The target is a YokU family protein from Bacillales.

Target sequence: MGHNELKICEWCEEKTASPFSSDVYWELPDGSRAIQITHVPGLRCSRCDMEYQEELVINEIEDQLMLIDTRAIDKEIEYNNLMAIPRLLKKNYFRF

Starting nanobody, numbered sequentially along the chain: QLQLVESGGGLVQAGGSMRLSCAASGFISNYGMGWHRQAPGKQRELVAKIRDESPTYGDSVKGRFTISRDNTKNTVYLQMNSLKVEDTAVYYCAAFTIYNGRFRGYWGQGTQVTVSS

Predicted complex (target, then binder):
């Protein structure tokens, strides 16, 4: 149900946002560099063409990047592969 | 938070021209900028947007409207030519950016454009 349900676009406030997979540049938590994360789950609005991620997805990526060894990631990584990297800790203690 | 204030709206005869301005309270160089409009009883629709140097227009205004920006004045403009009664709407200035997947966007309060026959 949720994959095909239209959502209210955070930009234009019309109920025209739908699931969309996008490539996102992401600054690493230490600020050293950015990587491209490909095929990130997100939304695209058919009225205003805005593309963005919902907070839950953003928080999960932030947590993952804080808890893994990112030195092996080169310029880019696919979202599912990023989320599959074993964590050094089970949860992000920096997110209180 | 970035504030946007539209000006330049009002009453204009069909076939006429009007220029809308949108003053931003801060630097706009890192933002995409745009204009949307909402006519009575209709959904808000994209009129024009500009990201970097590449403008995009809605089909109903292509060739008649021109969006431009002056980053040194933190201002974006909409030049509207060959106006039609169908262009009657509240026009909203908009600014947006995406950082690490997060959308951040700002709307102006809108300015009324009324095109009379």
């Amino acid at each position: 149900m949720g994959h095909n349900e239209l959502k209210i676009c955070e930009w234009c406030e019309e109920k025209t946002a739908s699931p969309f997979s996008s490539d996102v540049y992401w600054e690493l938590p230490d600020g050293s560099r950015a990587i491209q994360i490909t095929h990130v789950p997100g939304l695209r609005c058919s009225r205003c063409d805005m593309e963005y991620q919902e907070e839950l997805v953003i928080n999960e990526i932030e947590d993952q990047l804080m808890l893994i060894d990112t030195r092996a990631i080169d310029k880019e990584i696919e979202y599912n592969n990023l989320m599959a990297i074993p964590r050094l800790l089970k949860k992000n203690y920096f997110r209180f | 938070q970035l504030q946007l204030v539209e000006s330049g709206g009002g009453l204009v005869q069909a076939g006429g021209s009007m220029r809308l301005s949108c003053a931003a309270s801060g630097f706009i160089s890192n933002y995409g900028m745009g204009w949307h409009r909402q006519a009575p009883g209709k959904q808000r629709e994209l009129v024009a947007k500009i990201r970097d140097e590449s403008p995009t227009y809605g089909d109903s205004v292509k060739g008649r409207f021109t969006i431009s920006r002056d980053n040194t004045k933190n201002t974006v403009y909409l030049q509207m030519n060959s106006l039609k009664v169908e262009d009657t709407a509240v026009y909203y200035c908009a600014a947006f950016t995406i950082y690490n997947g997060r959308f951040r966007g700002y709307w102006g309060q809108g300015t009324q454009v009324t095109v009379s026959s």

All structures and binding effects described here are computed, and none is measured.

What happens when the binder's CDR3 takes two substitutions, alanine 95 to isoleucine and asparagine 100 to lysine?

Result: Predicted binding is weaker, so the starting nanobody remains the parent sequence. Ala95 only grazes target Trp11, while Asn100 rests against target Trp26 and hydrogen-bonds to the backbone of Glu27. The variant has no reliable pose, and neither substitution can be singled out.

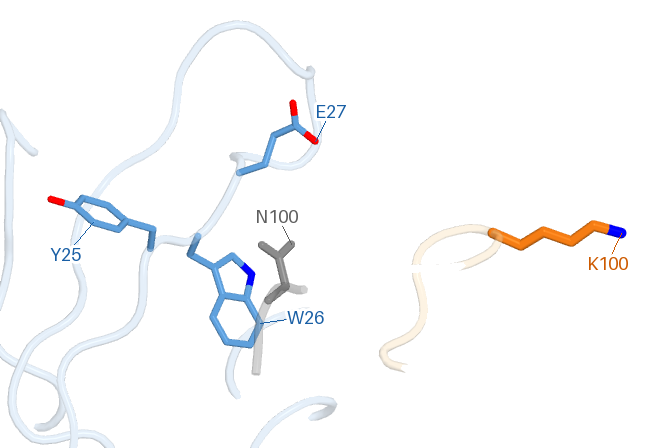
Asparagine 100 (gray) to lysine (orange), overlaid on the parent pose, with target Tyr25, Trp26 and Glu27 in blue. These views use one predicted model apiece and draw its polar contacts as dashes; some don't hold up in repeat predictions, and the text doesn't count them.

What about isoleucine 98 to arginine with phenylalanine 103 to leucine, also in CDR3?

Result: Predicted affinity decreases. Both original residues lie against target Met50, and Phe103 also meets target Glu10 and Trp11. The pair may disturb this largely hydrophobic packing, though the new contacts are uncertain.

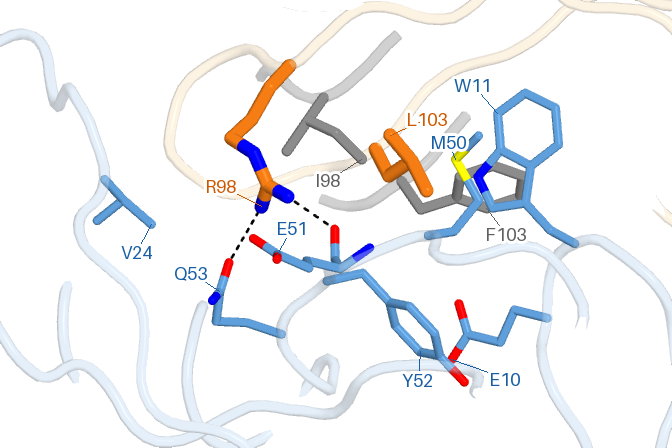
Isoleucine 98 to arginine and phenylalanine 103 to leucine, near target Glu10, Trp11 and Met50.

How does proline 55 to threonine with threonine 56 to isoleucine fare in CDR2?

Result: The variant is predicted to bind more tightly and becomes the parent sequence. Position 55 makes no lasting contact either way, but Ile56 reaches target Cys12, which threonine does not. The binder shifts: its Lys49 hydrogen-bonds to the target's Trp11 backbone, and its Arg51 meets Trp11 and Met50. Meanwhile, binder Ala94 leaves Trp11 and binder Phe96 leaves Met50. Added hydrophobic packing and a backbone freed from proline could both contribute.

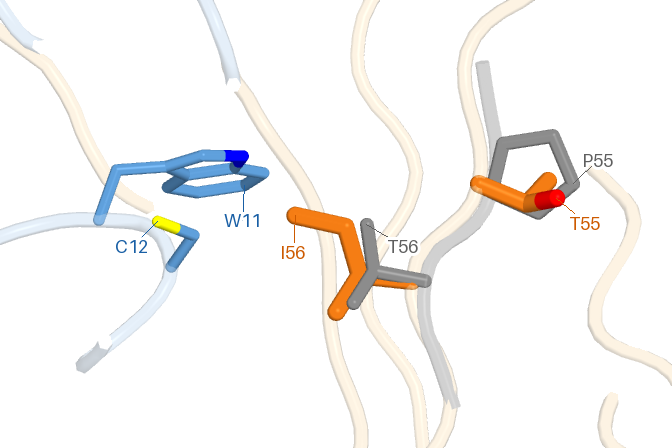
Proline 55 to threonine and threonine 56 to isoleucine, near target Trp11 and Cys12, with the old binder overlaid on the new pose.

What does phenylalanine 96 to tryptophan do in CDR3?

Result: It is expected to reduce affinity greatly. Phe96 sits against target Trp11, and the variant cannot be placed reliably. The larger double ring may not fit there.

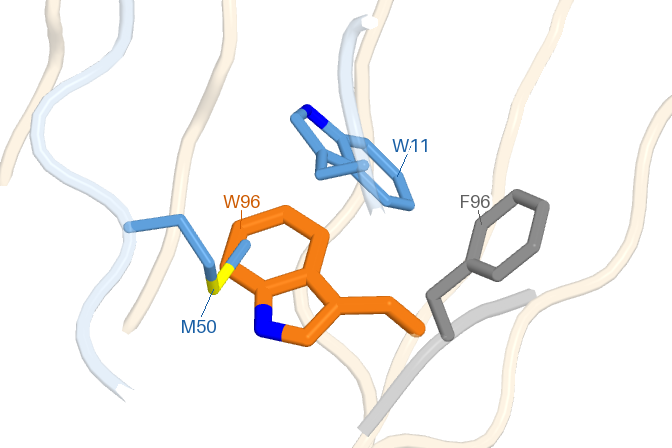
Phenylalanine 96 to tryptophan, beside target Trp11 and Met50.

And glycine 101 to arginine, further along the loop?

Result: Predicted binding is far weaker. Gly101 forms a backbone-to-backbone hydrogen bond with target Gln53. The variant's pose is uncertain, but such a close approach probably leaves little room for a long side chain.

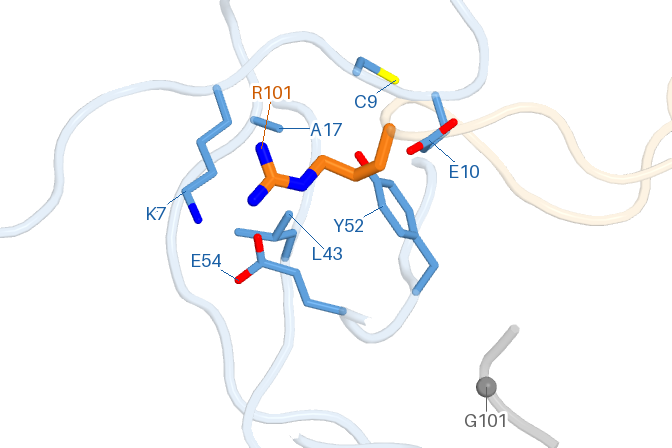
Glycine 101 to arginine, overlaid on the parent pose, with target residues including Glu10, Tyr52 and Glu54.

What follows from phenylalanine 103 to asparagine?

Result: Predicted affinity decreases sharply. The parent's ring lies against target Glu10 and Trp11, and no dependable pose emerges without it. A small polar amide likely cannot replace that broad nonpolar surface.

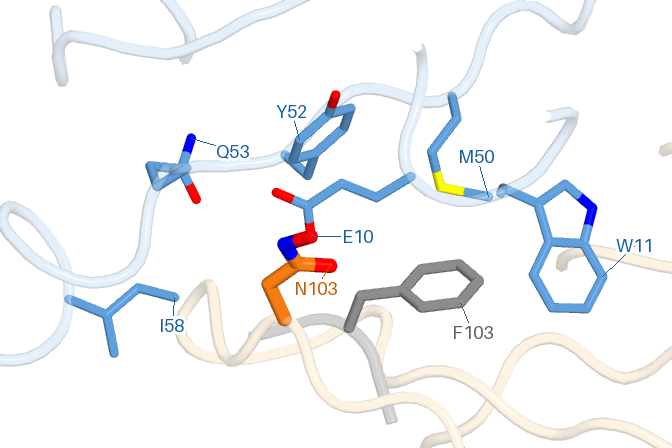
Phenylalanine 103 to asparagine, near target Glu10, Trp11, Met50 and Tyr52.

How about phenylalanine 103 to glutamine?

Result: This variant is also predicted to bind much more weakly. Its placement is again unresolved, and extra length apparently does not let an amide stand in for the ring against target Glu10 and Trp11.

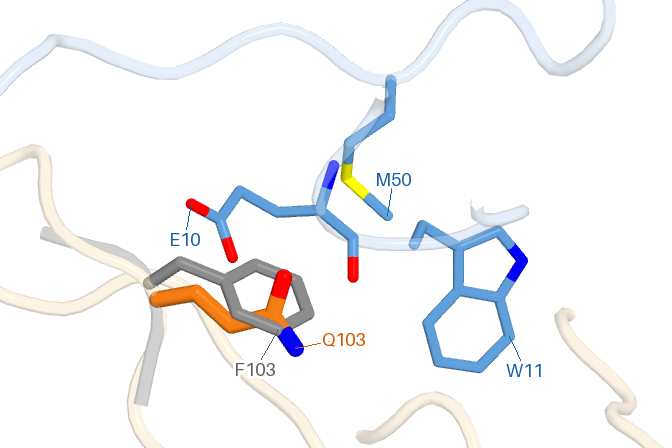
Phenylalanine 103 to glutamine, overlaid on the parent pose, with target Glu10, Trp11 and Met50.

What is the effect of tyrosine 99 to phenylalanine in CDR3?

Result: Predicted binding is about the same, and the parent sequence stays. Removing the hydroxyl removes a hydrogen bond to target Glu27, while the ring still touches that residue. The bond therefore seems to add little, perhaps because water serves the glutamate equally well.

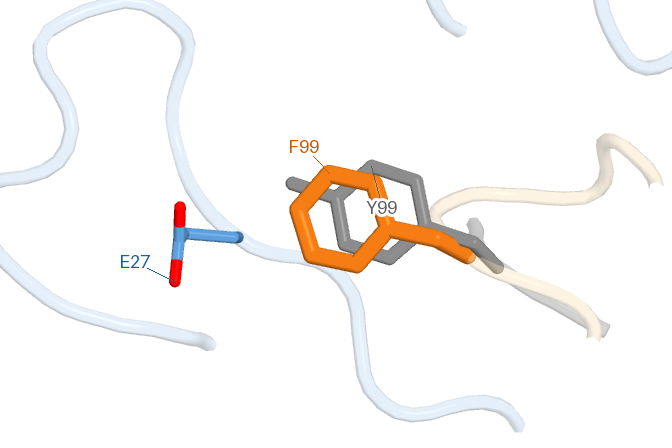
Tyrosine 99 to phenylalanine, beside target Glu27.

How does lysine 49 to tryptophan play out in CDR2?

Result: It is expected to reduce affinity. Lys49 touches target Trp11, hydrogen-bonds to its backbone and forms a salt bridge with target Glu13. Tryptophan keeps only the packing. Elsewhere, binder Arg51 leaves Trp11, binder Ile56 moves from target Cys12 to Cys48, and the backbone of binder Tyr57 bonds to target Arg47. These gains apparently fail to offset the losses.

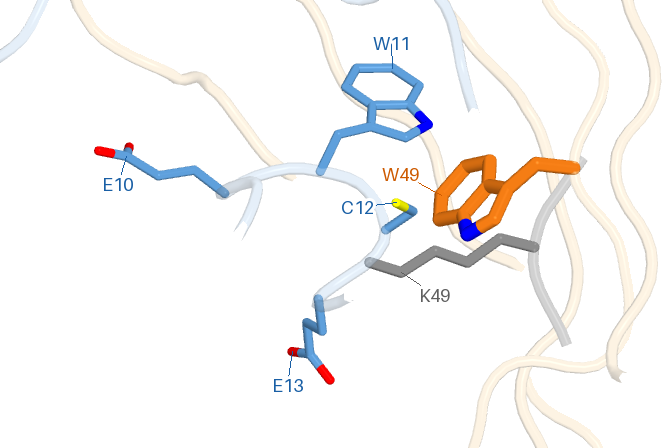
Lysine 49 to tryptophan, with target Glu10, Trp11, Cys12 and Glu13.

What comes of asparagine 100 to leucine?

Result: Predicted binding is much weaker. Leucine is similar in size, but its side chain cannot make asparagine's hydrogen bond to the target's Glu27 backbone. Although the pose is unreliable, this suggests that packing against target Trp26 is not enough.

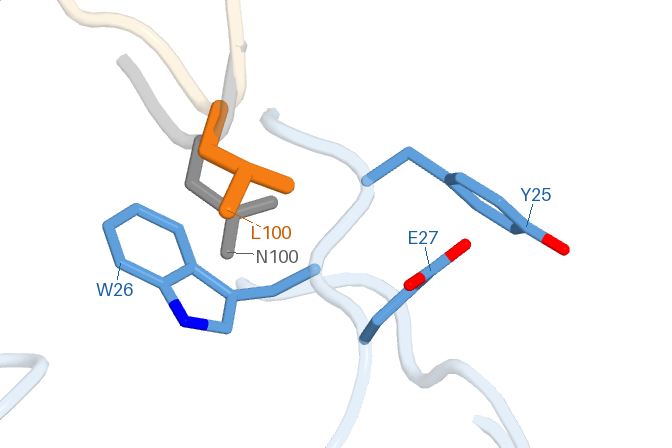
Asparagine 100 to leucine, near target Tyr25, Trp26 and Glu27.

What if isoleucine 50 to threonine in CDR2 accompanies phenylalanine 103 to methionine?

Result: Predicted affinity decreases. Thr50 gives up isoleucine's faint contact with target Trp11. Met103 still meets target Glu10 and Trp11 and, like binder Phe96, now reaches target Met50. These contacts do not explain the decline, and either substitution could be responsible.

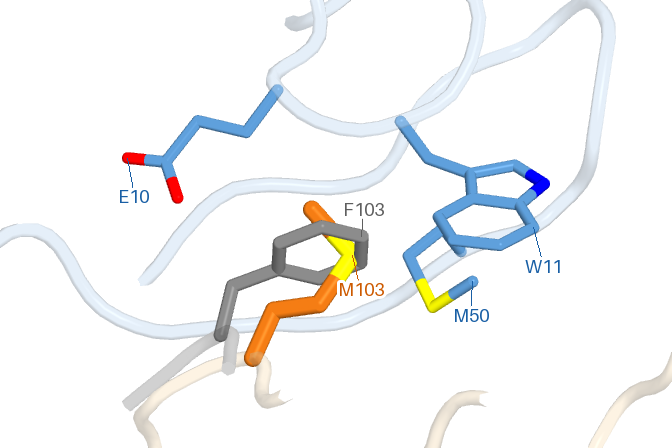
Phenylalanine 103 to methionine, with target Glu10, Trp11 and Met50.

How does asparagine 100 to glutamine compare?

Result: Predicted binding is stronger, and this variant becomes the parent sequence. Glutamine preserves both the packing against target Trp26 and the hydrogen bond to the Glu27 backbone, while binder Tyr99 stops leaning on Glu27. The longer amide may reach its partner more comfortably, though no new contact accounts for the gain.

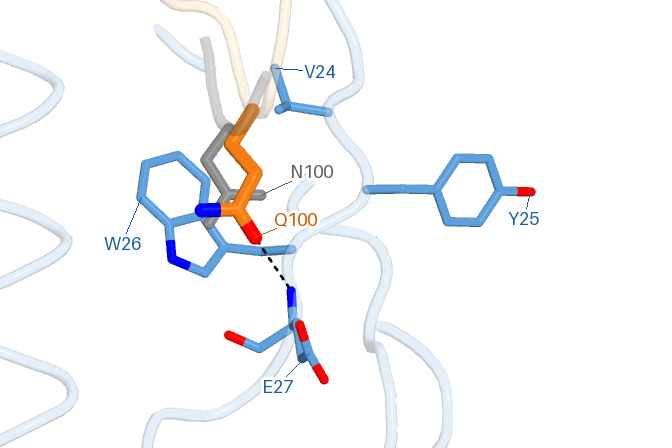
Asparagine 100 to glutamine, beside target Val24, Tyr25, Trp26 and Glu27.

What happens with arginine 102 to tyrosine plus phenylalanine 103 to arginine?

Result: The variant is predicted to bind far more weakly. In CDR3, Arg102 forms salt bridges with Glu55 and Glu62 on a target helix and touches Ile58 between them. The pair removes that charge and puts another in place of the ring facing target Trp11. Either could hurt, and no trustworthy pose emerges.

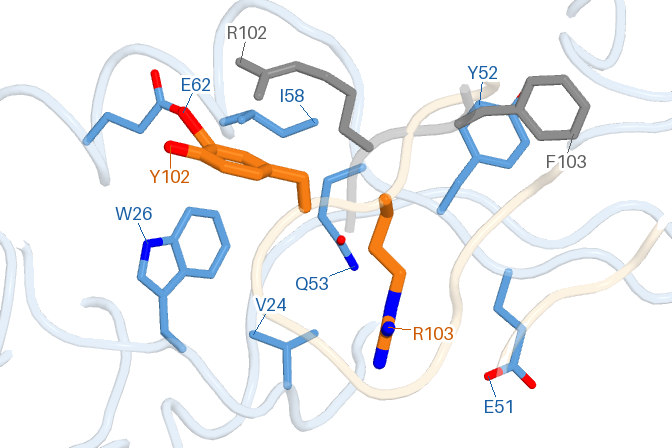
Arginine 102 to tyrosine and phenylalanine 103 to arginine, with target residues including Tyr52, Ile58 and Glu62.

And glutamine 100 to glycine?

Result: Predicted affinity decreases steeply. Glycine has no side chain to cover target Trp26 or reach the Glu27 backbone, and it may also loosen the loop. The variant's own contacts remain unresolved.

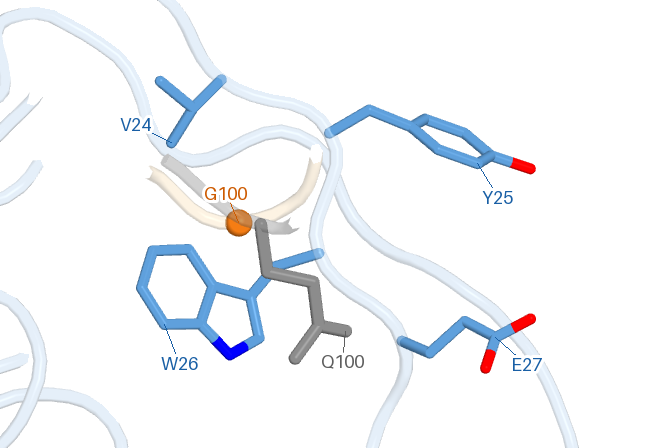
Glutamine 100 to glycine, near target Val24, Tyr25, Trp26 and Glu27.

What does glycine 105 to serine do near the end of CDR3?

Result: It is expected to enhance affinity greatly and joins the parent sequence. Neither residue touches the target consistently, yet binder Lys49 gains a hydrogen bond to the target's Glu10 backbone, and binder Arg102 gains one to target Asn59. Serine is less flexible than glycine and may act indirectly by steadying the loop.

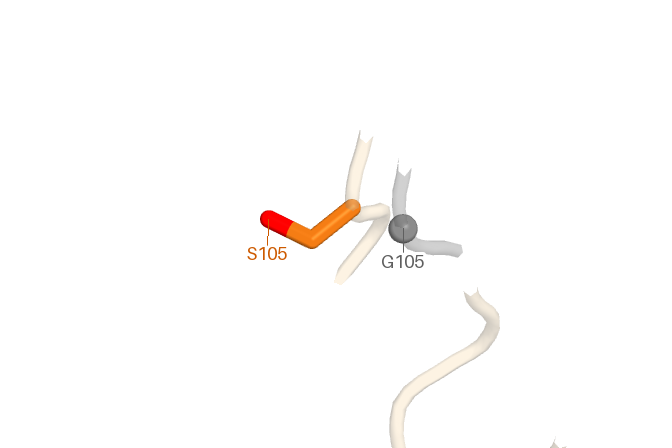
Glycine 105 to serine, with no target residue near enough to draw.

How does arginine 102 to isoleucine fare?

Result: Predicted binding is far weaker. Isoleucine retains contact with target Ile58 but loses the salt bridges to Glu55 and Glu62 and the hydrogen bond to Asn59. Binder Gln100 also lets go of target Trp26 and Glu27, suggesting that arginine anchors the neighboring stretch of loop.

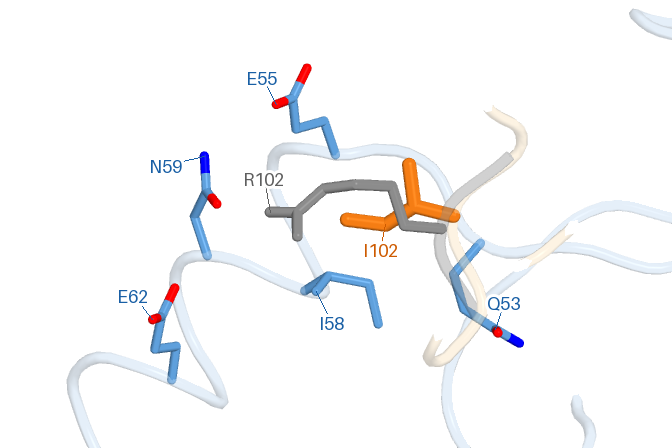
Arginine 102 to isoleucine, with target Glu55, Ile58, Asn59 and Glu62.

What about phenylalanine 103 to leucine on its own?

Result: The variant is predicted to bind more weakly. Leucine keeps contact with target Glu10 and Tyr52 but trades Trp11 for Met50, and the binder shifts. Its framework His36 moves from target Glu13 to Trp11, its Leu46 leaves Glu13, and its Arg44 forms a salt bridge there. Binder Lys49 loses its bond to the Glu10 backbone. A flat aromatic ring probably suits Trp11 better than a branched chain does.

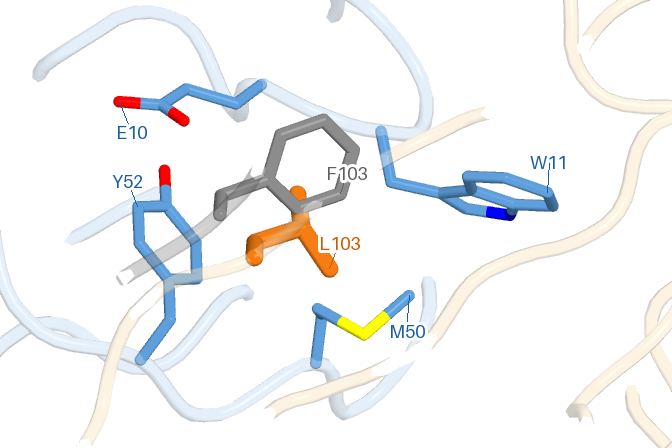
Phenylalanine 103 to leucine, with target Glu10, Trp11, Met50 and Tyr52.

The best design overall carries proline 55 to threonine, threonine 56 to isoleucine, asparagine 100 to glutamine and glycine 105 to serine. It is predicted to bind far more tightly than the starting nanobody, with a confidently modelled interface.

Its sequence: QLQLVESGGGLVQAGGSMRLSCAASGFISNYGMGWHRQAPGKQRELVAKIRDESTIYGDSVKGRFTISRDNTKNTVYLQMNSLKVEDTAVYYCAAFTIYQGRFRSYWGQGTQVTVSS

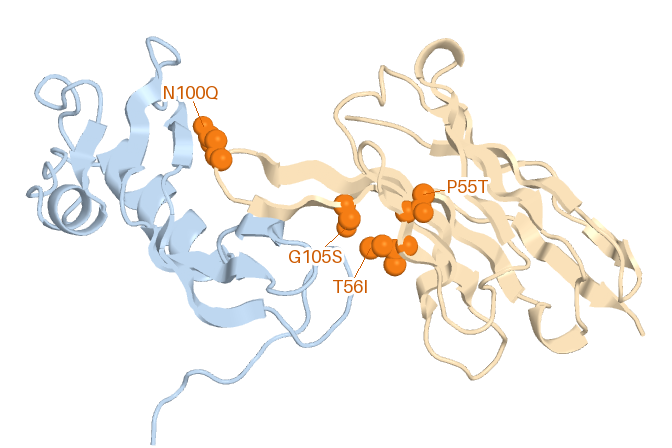
The whole complex, with the target pale blue, the binder pale orange and the side chains that differ from the start as orange spheres.

What does this target want from a binder?

The predictions favor nonpolar packing around target Trp11, Cys12 and Met50, supplied by binder Phe96, Phe103, Ile56, Ile98 and the long side chain of Arg51. They also favor positive charges facing the target's glutamates: binder Lys49 at Glu13, and binder Arg102 at Glu55 and Glu62. Within CDR3, they prefer an amide at 100, ideally glutamine, to reach the target's Glu27 backbone, along with glycine at 101 and serine at 105. Binder Thr55 and Ile56 are supported only as a pair, and the hydroxyl of Tyr99 appears dispensable.

The substitutions to avoid, according to the predictions, are tryptophan at 49 or 96, leucine or glycine at 100, arginine at 101, loss of the charge at 102, and polar or aliphatic replacements for the ring at 103.